Sequence changes in a minibinder against a DUF3224 domain-containing protein

The target, a DUF3224 domain-containing protein: MSTAEGTFDIDRWDDETYLDADGIKLGHVSVAKNFRGGLSGVSTARLLTAGGPVPTSAAYVAIERFVGAVDGVEGSFVLQHSAVMAGGSGDMSVRVVPDSGTGKLAGISGTLRIDKAADGTHSYRLEYEV

The starting binder, a helical design of 71 residues: MTPKEKLEFMLSEMPIMAEILLMRFLNKEDAKAYFKKDKTKKQKKRLKKLLKEFKEFRLKAFEEYDKKQNQ

Predicted starting complex, target first:
């Protein structure tokens, strides 16, 4: 089990609401990220989002493709996100899609944790095997 | 932990969710400005004010939700 850590910036956030009825909003978001550190490269993600009349209750799912290097090993792989928040509690997972690794990342598996630092910086920790 | 501390900790562990909630709070113009690297002083000042308002709004909503769950 190896660990890659670092930070990312969000370079693009294109948000589209495709349903807004009865206090429910469903959306599609296109996100671009730039990774630094153990992951060095870029990603694009597509999110489907849901929210309603309780401002702190929401969910999203996402598919995200990373292209670059993992601890200097070049290739690409796909992450799957699932997240739900119910008022003040939440459940979140981000995992490598099986058999999505390409190049020298073929066979990569793992999970990703994402945090926000005190200064507002997005940080990540990928626990992985190749 | 206080309600504020609980909420901030939760959102620090779910930063993409935090961005989703913020973008729903902001109008389109302010949302576009949020992700710009080249913000003017005016844009920075406005966003600082809006972020404070958003934090107050979501804390109030969380306190209402928490109160209902404990009844």
């Amino acid at each position: 089990m190896s660990t890659a850590e670092g930070t990312f910036d969000i370079d693009r956030w294109d948000d589209e609401t495709y349903l807004d009825a009865d206090g429910i909003k469903l959306g599609h978001v296109s996100v671009a990220k730039n990774f630094r550190g153990g992951l060095s490269g870029v990603s694009t993600a597509r999110l489907l989002t849901a929210g309603g009349p309780v401002p702190t209750s929401a969910a999203y799912v996402a598919i995200e493709r990373f292209v670059g290097a993992v601890d200097g090993v070049e290739g690409s792989f796909v992450l799957q996100h699932s997240a739900v928040m119910a008022g003040g509690s939440g459940d979140m997972s981000v995992r490598v899609v099986p058999d999505s690794g390409t190049g020298k990342l073929a066979g990569i598996s793992g999970t990703l944790r994402i945090d926000k630092a005190a200064d507002g910086t997005h940080s990540y920790r990928l626990e992985y095997e190749v | 932990m206080t309600p504020k501390e609980k909420l901030e900790f939760m959102l620090s562990e779910m930063p993409i969710m935090a961005e989703i909630l913020l973008m729903r709070f902001l109008n389109k113009e302010d949302a576009k400005a949020y992700f710009k690297k080249d913000k003017t002083k005016k844009q920075k000042k406005r966003l600082k004010k809006l972020l404070k308002e958003f934090k107050e709004f979501r804390l109030k909503a969380f306190e209402e939700y928490d109160k209902k769950q404990n009844q």

The site is mostly β-strand, bordered by loops. Binder helix 2 lies across the strands, with Met17 against target Ala58 to Tyr60 and Ala83 to Met85, and Ile20 against target Trp13, Leu47, Thr49 and Tyr60. Helix 1 reaches target Met85 and Lys116, while helix 4 meets the target loops around Pro55 and Gly87.

All structures and outcomes here are computed rather than measured. Each mutant is built on and compared with the current lead, initially the starting binder.

1. With L7K + F57L + F62Y + Y65I, predicted affinity is about the same, and the starting binder remains the current lead. Binder Leu57 still packs on target Pro55, and Tyr62 keeps Gly87 but loses Gly88. Ile65 only grazes the loops its tyrosine predecessor covered, and Lys7 makes no lasting contact. This edge seems tolerant, although gains elsewhere, including binder Ile16 against target Phe8, could mask losses.

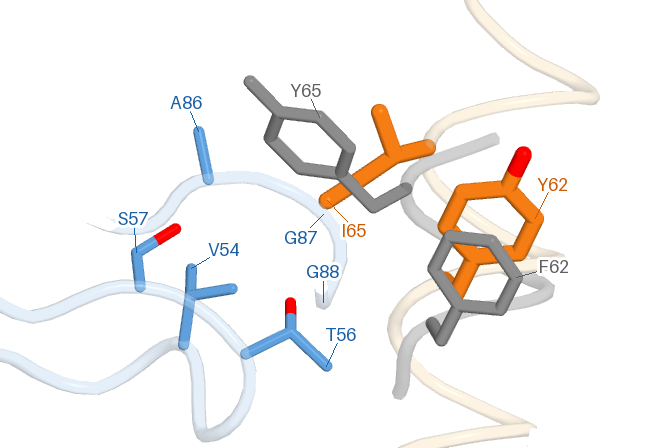
Close-up of F62Y + Y65I near target Val54, Thr56 and Gly87, with old side chains gray, new ones orange and target residues blue. Only one of the repeated predictions is pictured each time, with dashes for its possible hydrogen bonds; a bond that most other predictions lack is treated as absent in the text.

2. When M14D + E19D + M23Y + F62M is modeled, the complex is destabilized. Binder Asp19 gains a salt bridge to target Lys116, Tyr23 reaches Asp15 as well as Trp13, and Met62 moves to Thr56. Asp14 loses target Gly90 and sets a carboxylate against Met92. Charge on that nonpolar surface is a plausible cost, but no replacement is isolated.

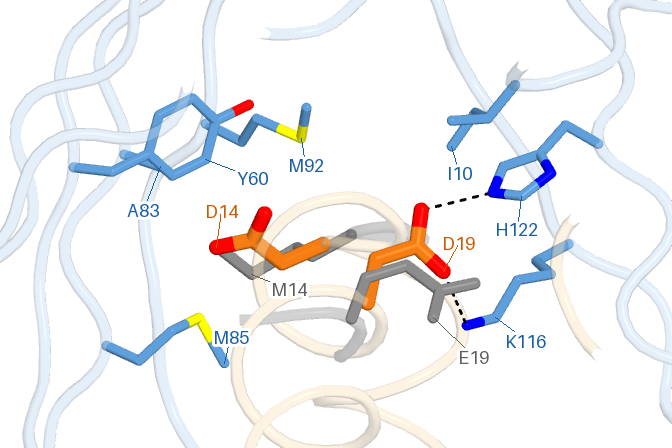
Close-up of E19D + M14D with target Met85, Met92, Lys116 and His122.

3. With I20L + F62M, affinity will probably increase, and this mutant becomes the current lead. Binder Leu20 meets the same target residues as isoleucine did: Trp13, Leu47, Thr49 and Tyr60. Met62 keeps target Gly87 and gives up Gly88. Leucine generally suits a helix better, but the contacts neither explain the gain nor assign it to one replacement.

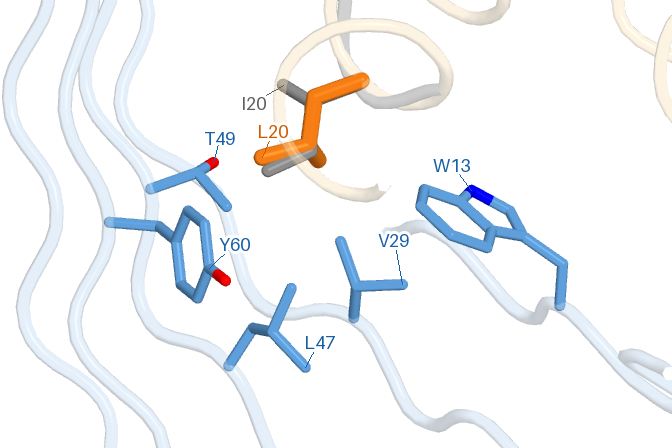
Close-up of I20L among target Trp13, Leu47, Thr49 and Tyr60.

4. On this prediction, L11K + S12A + L21F + M62D makes binding weaker. Binder Phe21 packs more extensively, on target Pro55, Thr56, Ala58 and Met85, and Asp62 trades Gly87 for a hydrogen bond to Thr56. However, binder Lys11 and Met10 no longer pack on target Met85, and Ala12 lacks the backbone hydrogen bond to Lys116. A loosened helix 1 may outweigh the new packing.

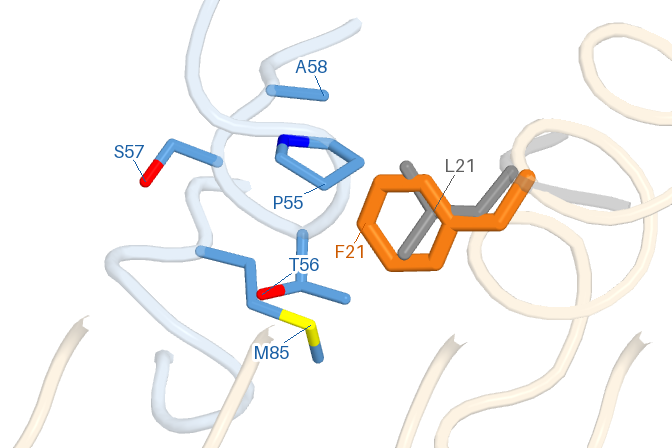
Close-up of L21F beside target Pro55, Thr56, Ala58 and Met85.

5. I16T + M17F + R24T + K37L appears to hurt predicted binding severely. No reliable placement emerges, so only the old contacts can guide us. Binder Ile16 and Met17 pack on target Tyr60, Arg24 hydrogen-bonds to Thr49, and Lys37 pairs with Asp9. A rigid ring may not fit the space of Met17, but both polar links are also at risk, and the causes cannot be separated.

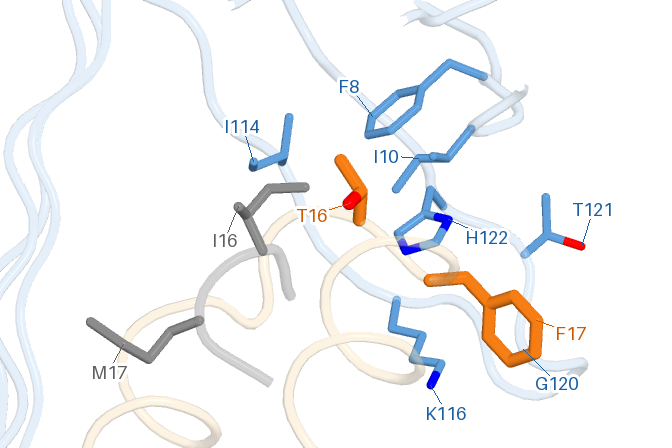
Close-up of M17F + I16T, laid onto the earlier design's pose, with target Phe8, Ile10, Ile114 and His122.

6. Where M14N + M17L is introduced, predicted affinity falls steeply. Binder Met14 packs on target Ala83, Met85 and Met92, which the shorter, polar Asn14 merely brushes. Leu17 keeps most of methionine's partners but loses target Met85. The hydrogen bonds to target Lys116 and His122 also go, suggesting that poorer packing here unsettles the neighboring interface.

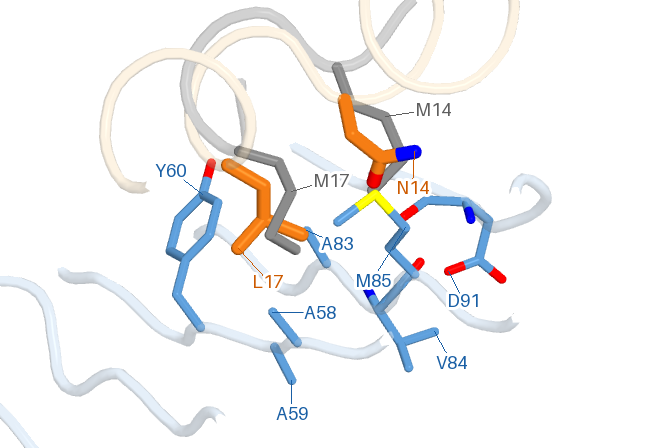
Close-up of M17L + M14N against target Ala58, Tyr60, Ala83 and Met85.

7. Modeling E13S destabilizes the complex. Binder Glu13 only skims target Met92 and Ile114 in the current lead, and serine does much the same, also grazing Asp115. Far away, binder Tyr65 loses target Val54. The local contacts do not explain the decline; serine's lower helix propensity is one possibility.

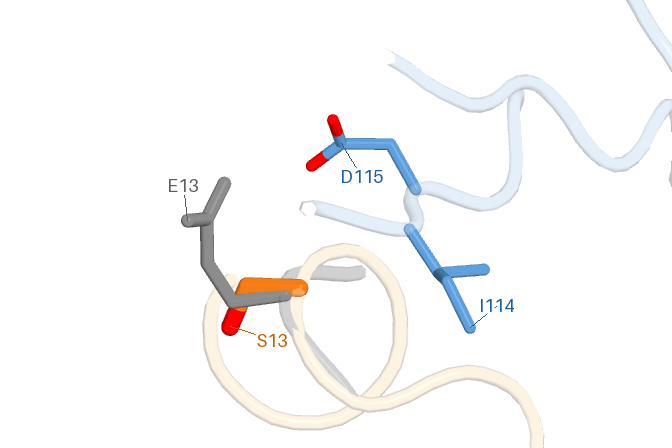
Close-up of E13S near target Ile114 and Asp115.

8. With M14I + Y65F, affinity will probably decrease sharply. The binder has no dependable pose. In the current lead, its Met14 rests on target Ala83, Met85 and Met92, and its Tyr65 on Val54, Ala86 and Gly87. Since position 65 accepted isoleucine in mutant 1, I suspect position 14, where a β-branched residue may not reproduce methionine's flexible reach.

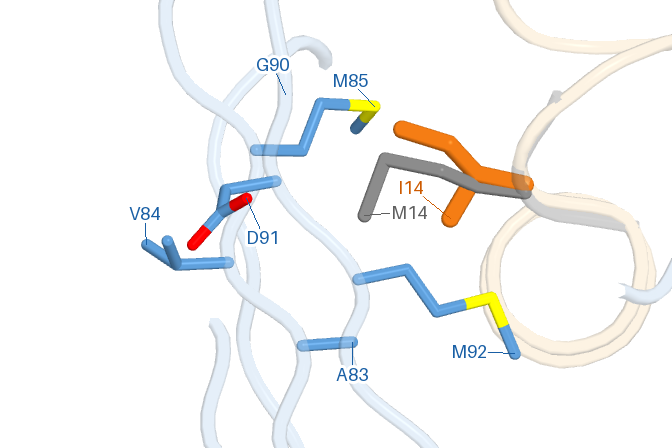
Close-up of M14I with target Ala83, Met85, Gly90 and Met92.

9. E19D + L20I + M23E + M62F is predicted to make binding much weaker. Binder Asp19 keeps its hydrogen bond to target His122 but packs less, Ile20 loses Leu47, and Phe62 covers Gly87 and Gly88. Glu23 still touches target Trp13 but brings its negative charge close to Asp15. Repulsion is a likely contributor, particularly as positions 20 and 62 simply return to their starting residues.

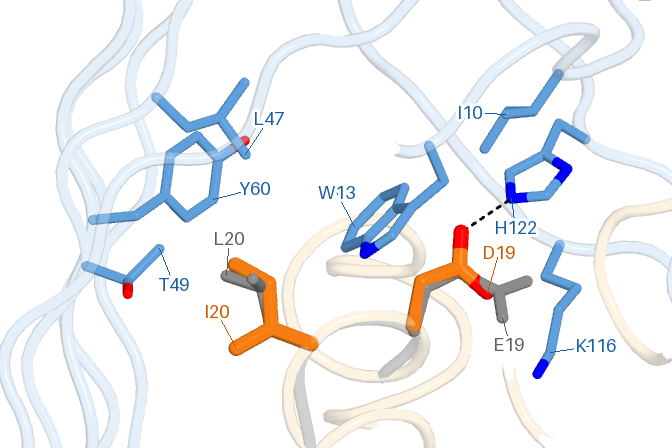
Close-up of L20I + E19D with target Trp13, Leu47, Tyr60 and His122.

10. P15Y + A61K seems to hurt modeled binding. Binder Tyr15 retains proline's contacts with target Ile114, Asp115 and His122 and adds Lys116, while Lys61 stays on Pro55. Yet binder Glu19, one turn along from position 15, loses its packing on target Trp13 and its hydrogen bond to His122. The larger ring may displace the start of helix 2, where proline is naturally well suited.

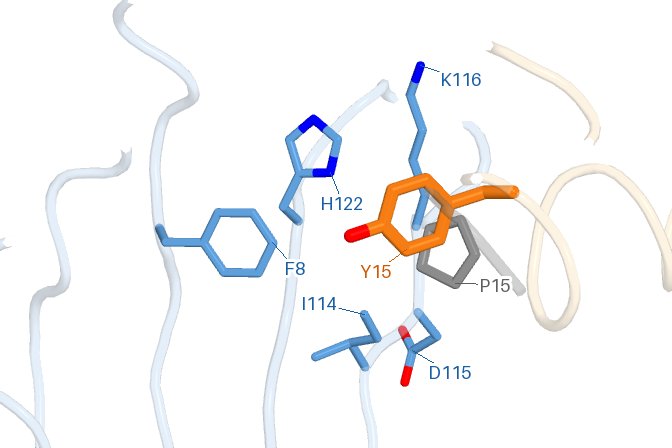
Close-up of P15Y beside target Ile114, Asp115, Lys116 and His122.

11. With L21V + K28M + K37T + R58K, predicted affinity drops heavily. No convincing complex forms. Binder Leu21 and Arg58 make only glancing contacts in the current lead, and Lys28 none that persists. Lys37 forms a salt bridge with target Asp9, which threonine cannot supply. Mutant 5 also removed this lysine, making it a suspect, though never one tested alone.

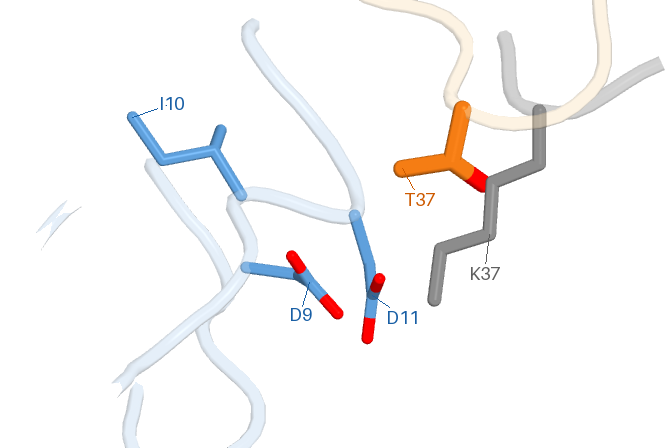
Close-up of K37T, laid onto the earlier design's pose, with target Asp9, Ile10 and Asp11.

12. When S12T is modeled, the complex is stabilized, and the replacement joins I20L + F62M in the current lead. Binder Thr12 keeps the backbone hydrogen bond to target Lys116. The new contacts lie earlier in helix 1, with binder Lys6 on target Gly88 and Phe9 on Gly90. The added methyl group may restrict the local backbone and seat the helix better.

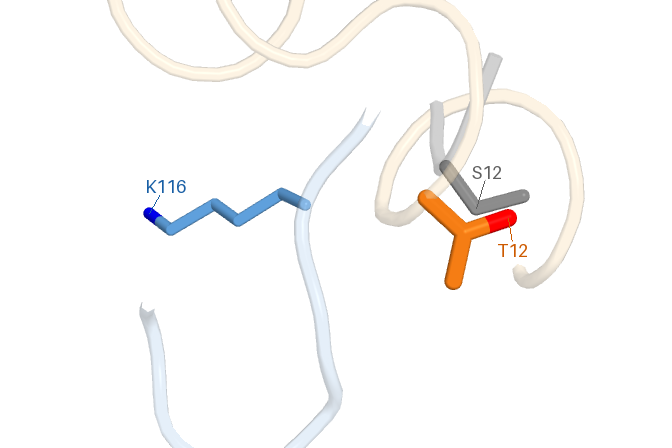
Close-up of S12T beside target Lys116.

13. With F9E + E19D + L20I + K67E, affinity will probably stay about level, so the current lead stands. Binder Glu9 loses target Gly90, and position 67 remains out of contact. Asp19 keeps both polar links, to target Lys116 and His122, and Ile20 keeps all of leucine's partners. E19D + L20I is thus tolerable here, which points further toward M23E in mutant 9.

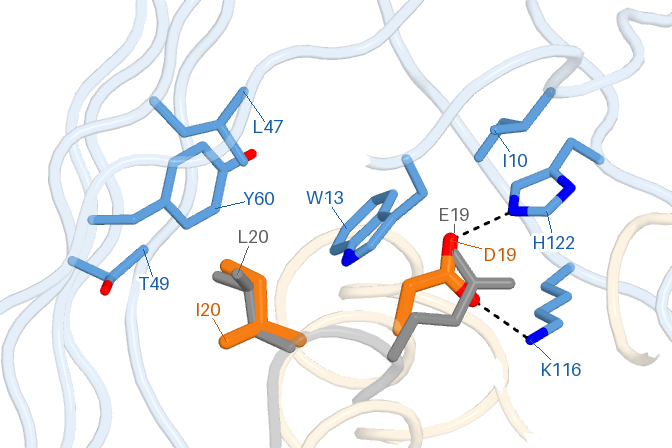
Close-up of L20I + E19D with target Trp13, Thr49, Lys116 and His122.

14. On this prediction, A31F weakens binding. Binder Ala31, in helix 3, has no stable target contact, whereas phenylalanine reaches target Trp13. Other packing is gained too, so the contacts do not account for the result. Binder Glu19, Leu20 and Met23 already lie against that tryptophan, and another ring may crowd them.

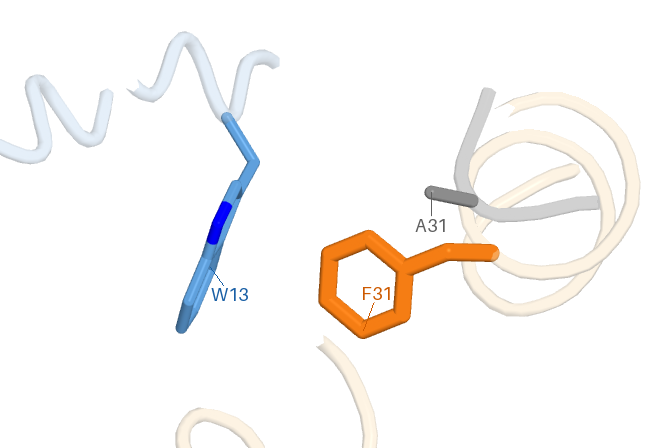
Close-up of A31F beside target Trp13.

15. M1H + M17V looks very damaging to predicted binding. Binder Met1 only brushes target Ser89, so histidine gives up little. Val17 keeps target Tyr60 and Met85 but loses Ala58, Ala59, Ala83 and Val84. Valine is probably too short to fill the hollow over these small residues. Together with mutants 5 and 6, this suggests a need for methionine's long, unbranched shape.

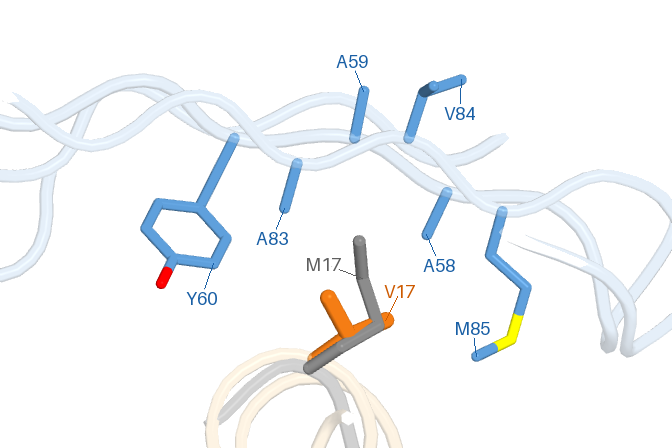
Close-up of M17V among target Ala58, Ala59, Tyr60, Ala83, Val84 and Met85.

16. Where M23Q is made, predicted affinity falls markedly. Binder Gln23 still contacts target Trp13 and even adds a hydrogen bond to Asp15. Meanwhile binder Leu20 loses target Tyr60, Phe9 loses Gly90, and Lys37 no longer packs on Asp9. Glutamine is neutral, so repulsion cannot be the whole story at this position. Tyrosine, glutamate and glutamine all bring polar groups to a place that apparently prefers nonpolar cover for the tryptophan.

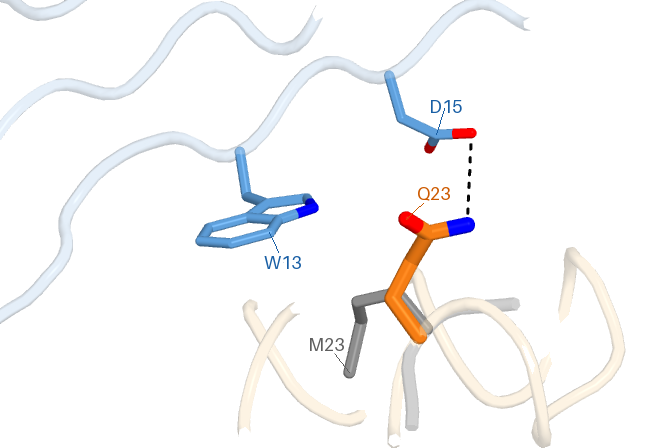
Close-up of M23Q with target Trp13 and Asp15.

17. Modeling L21I leaves the complex essentially unaffected, and the replacement is not kept. Binder Leu21 lightly touches target Pro55 and Ala58. Isoleucine packs more firmly on Ala58, and binder Arg24 picks up target Gly51. This marginal position evidently accepts a nonpolar residue of equal size without predicted benefit.

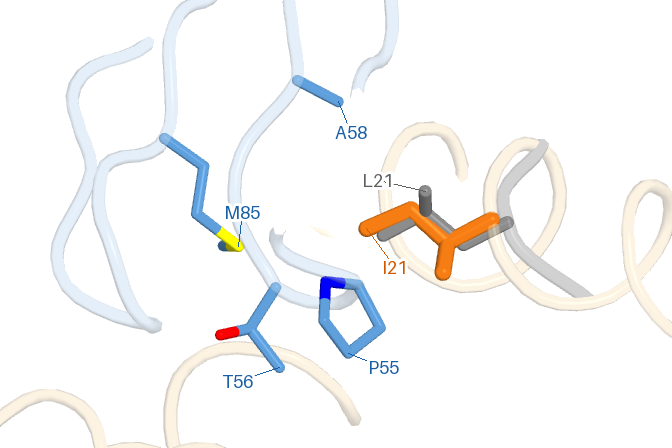
Close-up of L21I near target Pro55, Ala58 and Met85.

18. With L20I + L51E + F57K + M62F, affinity will probably increase, and the mutant becomes the current lead. Binder Ile20 keeps leucine's partners, and Phe62 contacts target Thr56 and Gly87 where methionine met Thr56 and Gly88. Glu51, like Leu51, is off the interface. Lys57 gives up target Pro55, whose backbone now accepts a hydrogen bond from binder Arg58. Charged surface residues may help helix 4 settle, but that bond also appeared in mutants 13 and 15 without a gain, and no replacement can take sole credit.

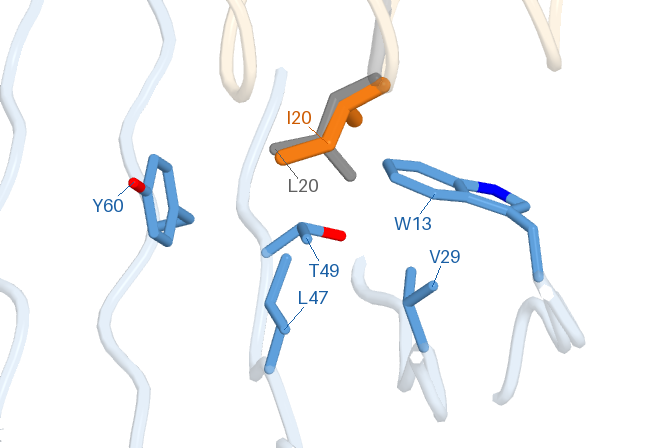
Close-up of L20I among target Trp13, Val29, Leu47, Thr49 and Tyr60.

Mutant 18 is the best design overall, with a confidently modeled interface and a predicted ranking far above the start. Positions 20 and 62 have reverted, leaving a net change of S12T + L51E + F57K.

The final sequence: MTPKEKLEFMLTEMPIMAEILLMRFLNKEDAKAYFKKDKTKKQKKRLKKLEKEFKEKRLKAFEEYDKKQNQ

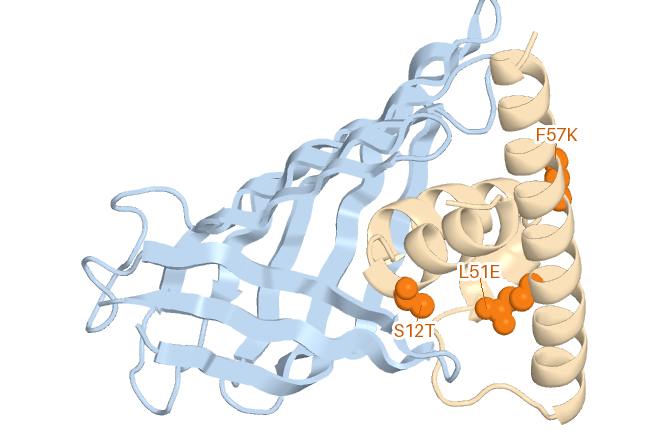
The whole final complex, with the target pale blue, the binder pale orange and side chains that differ from the start as orange spheres.

For this target, the predictions favor a nonpolar helix face laid across the strands. Binder Met17 fills the space by target Ala58, Tyr60 and Ala83, isoleucine or leucine serves at position 20, and Met23 covers target Trp13. Met14 and Pro15 look worth keeping too, although, like Met17, they were only replaced alongside other residues.

Around that center, the predictions favor threonine at binder position 12, with its backbone bonded to target Lys116, glutamate at 13, and an acid at 19 for target Lys116 and His122. Binder Arg24 near target Asp15 and Thr49, and Lys37 near Asp9, plausibly secure the rim. Helix 4 is more permissive, accepting phenylalanine or methionine at 62 and charges at 51 and 57.

The predictions discourage branched or aromatic residues at binder position 17, polar groups at 14 and 23, and extra bulk at 15 and 31. An added contact is not enough in itself: both Gln23 and Phe31 gain one, and both lower predicted affinity.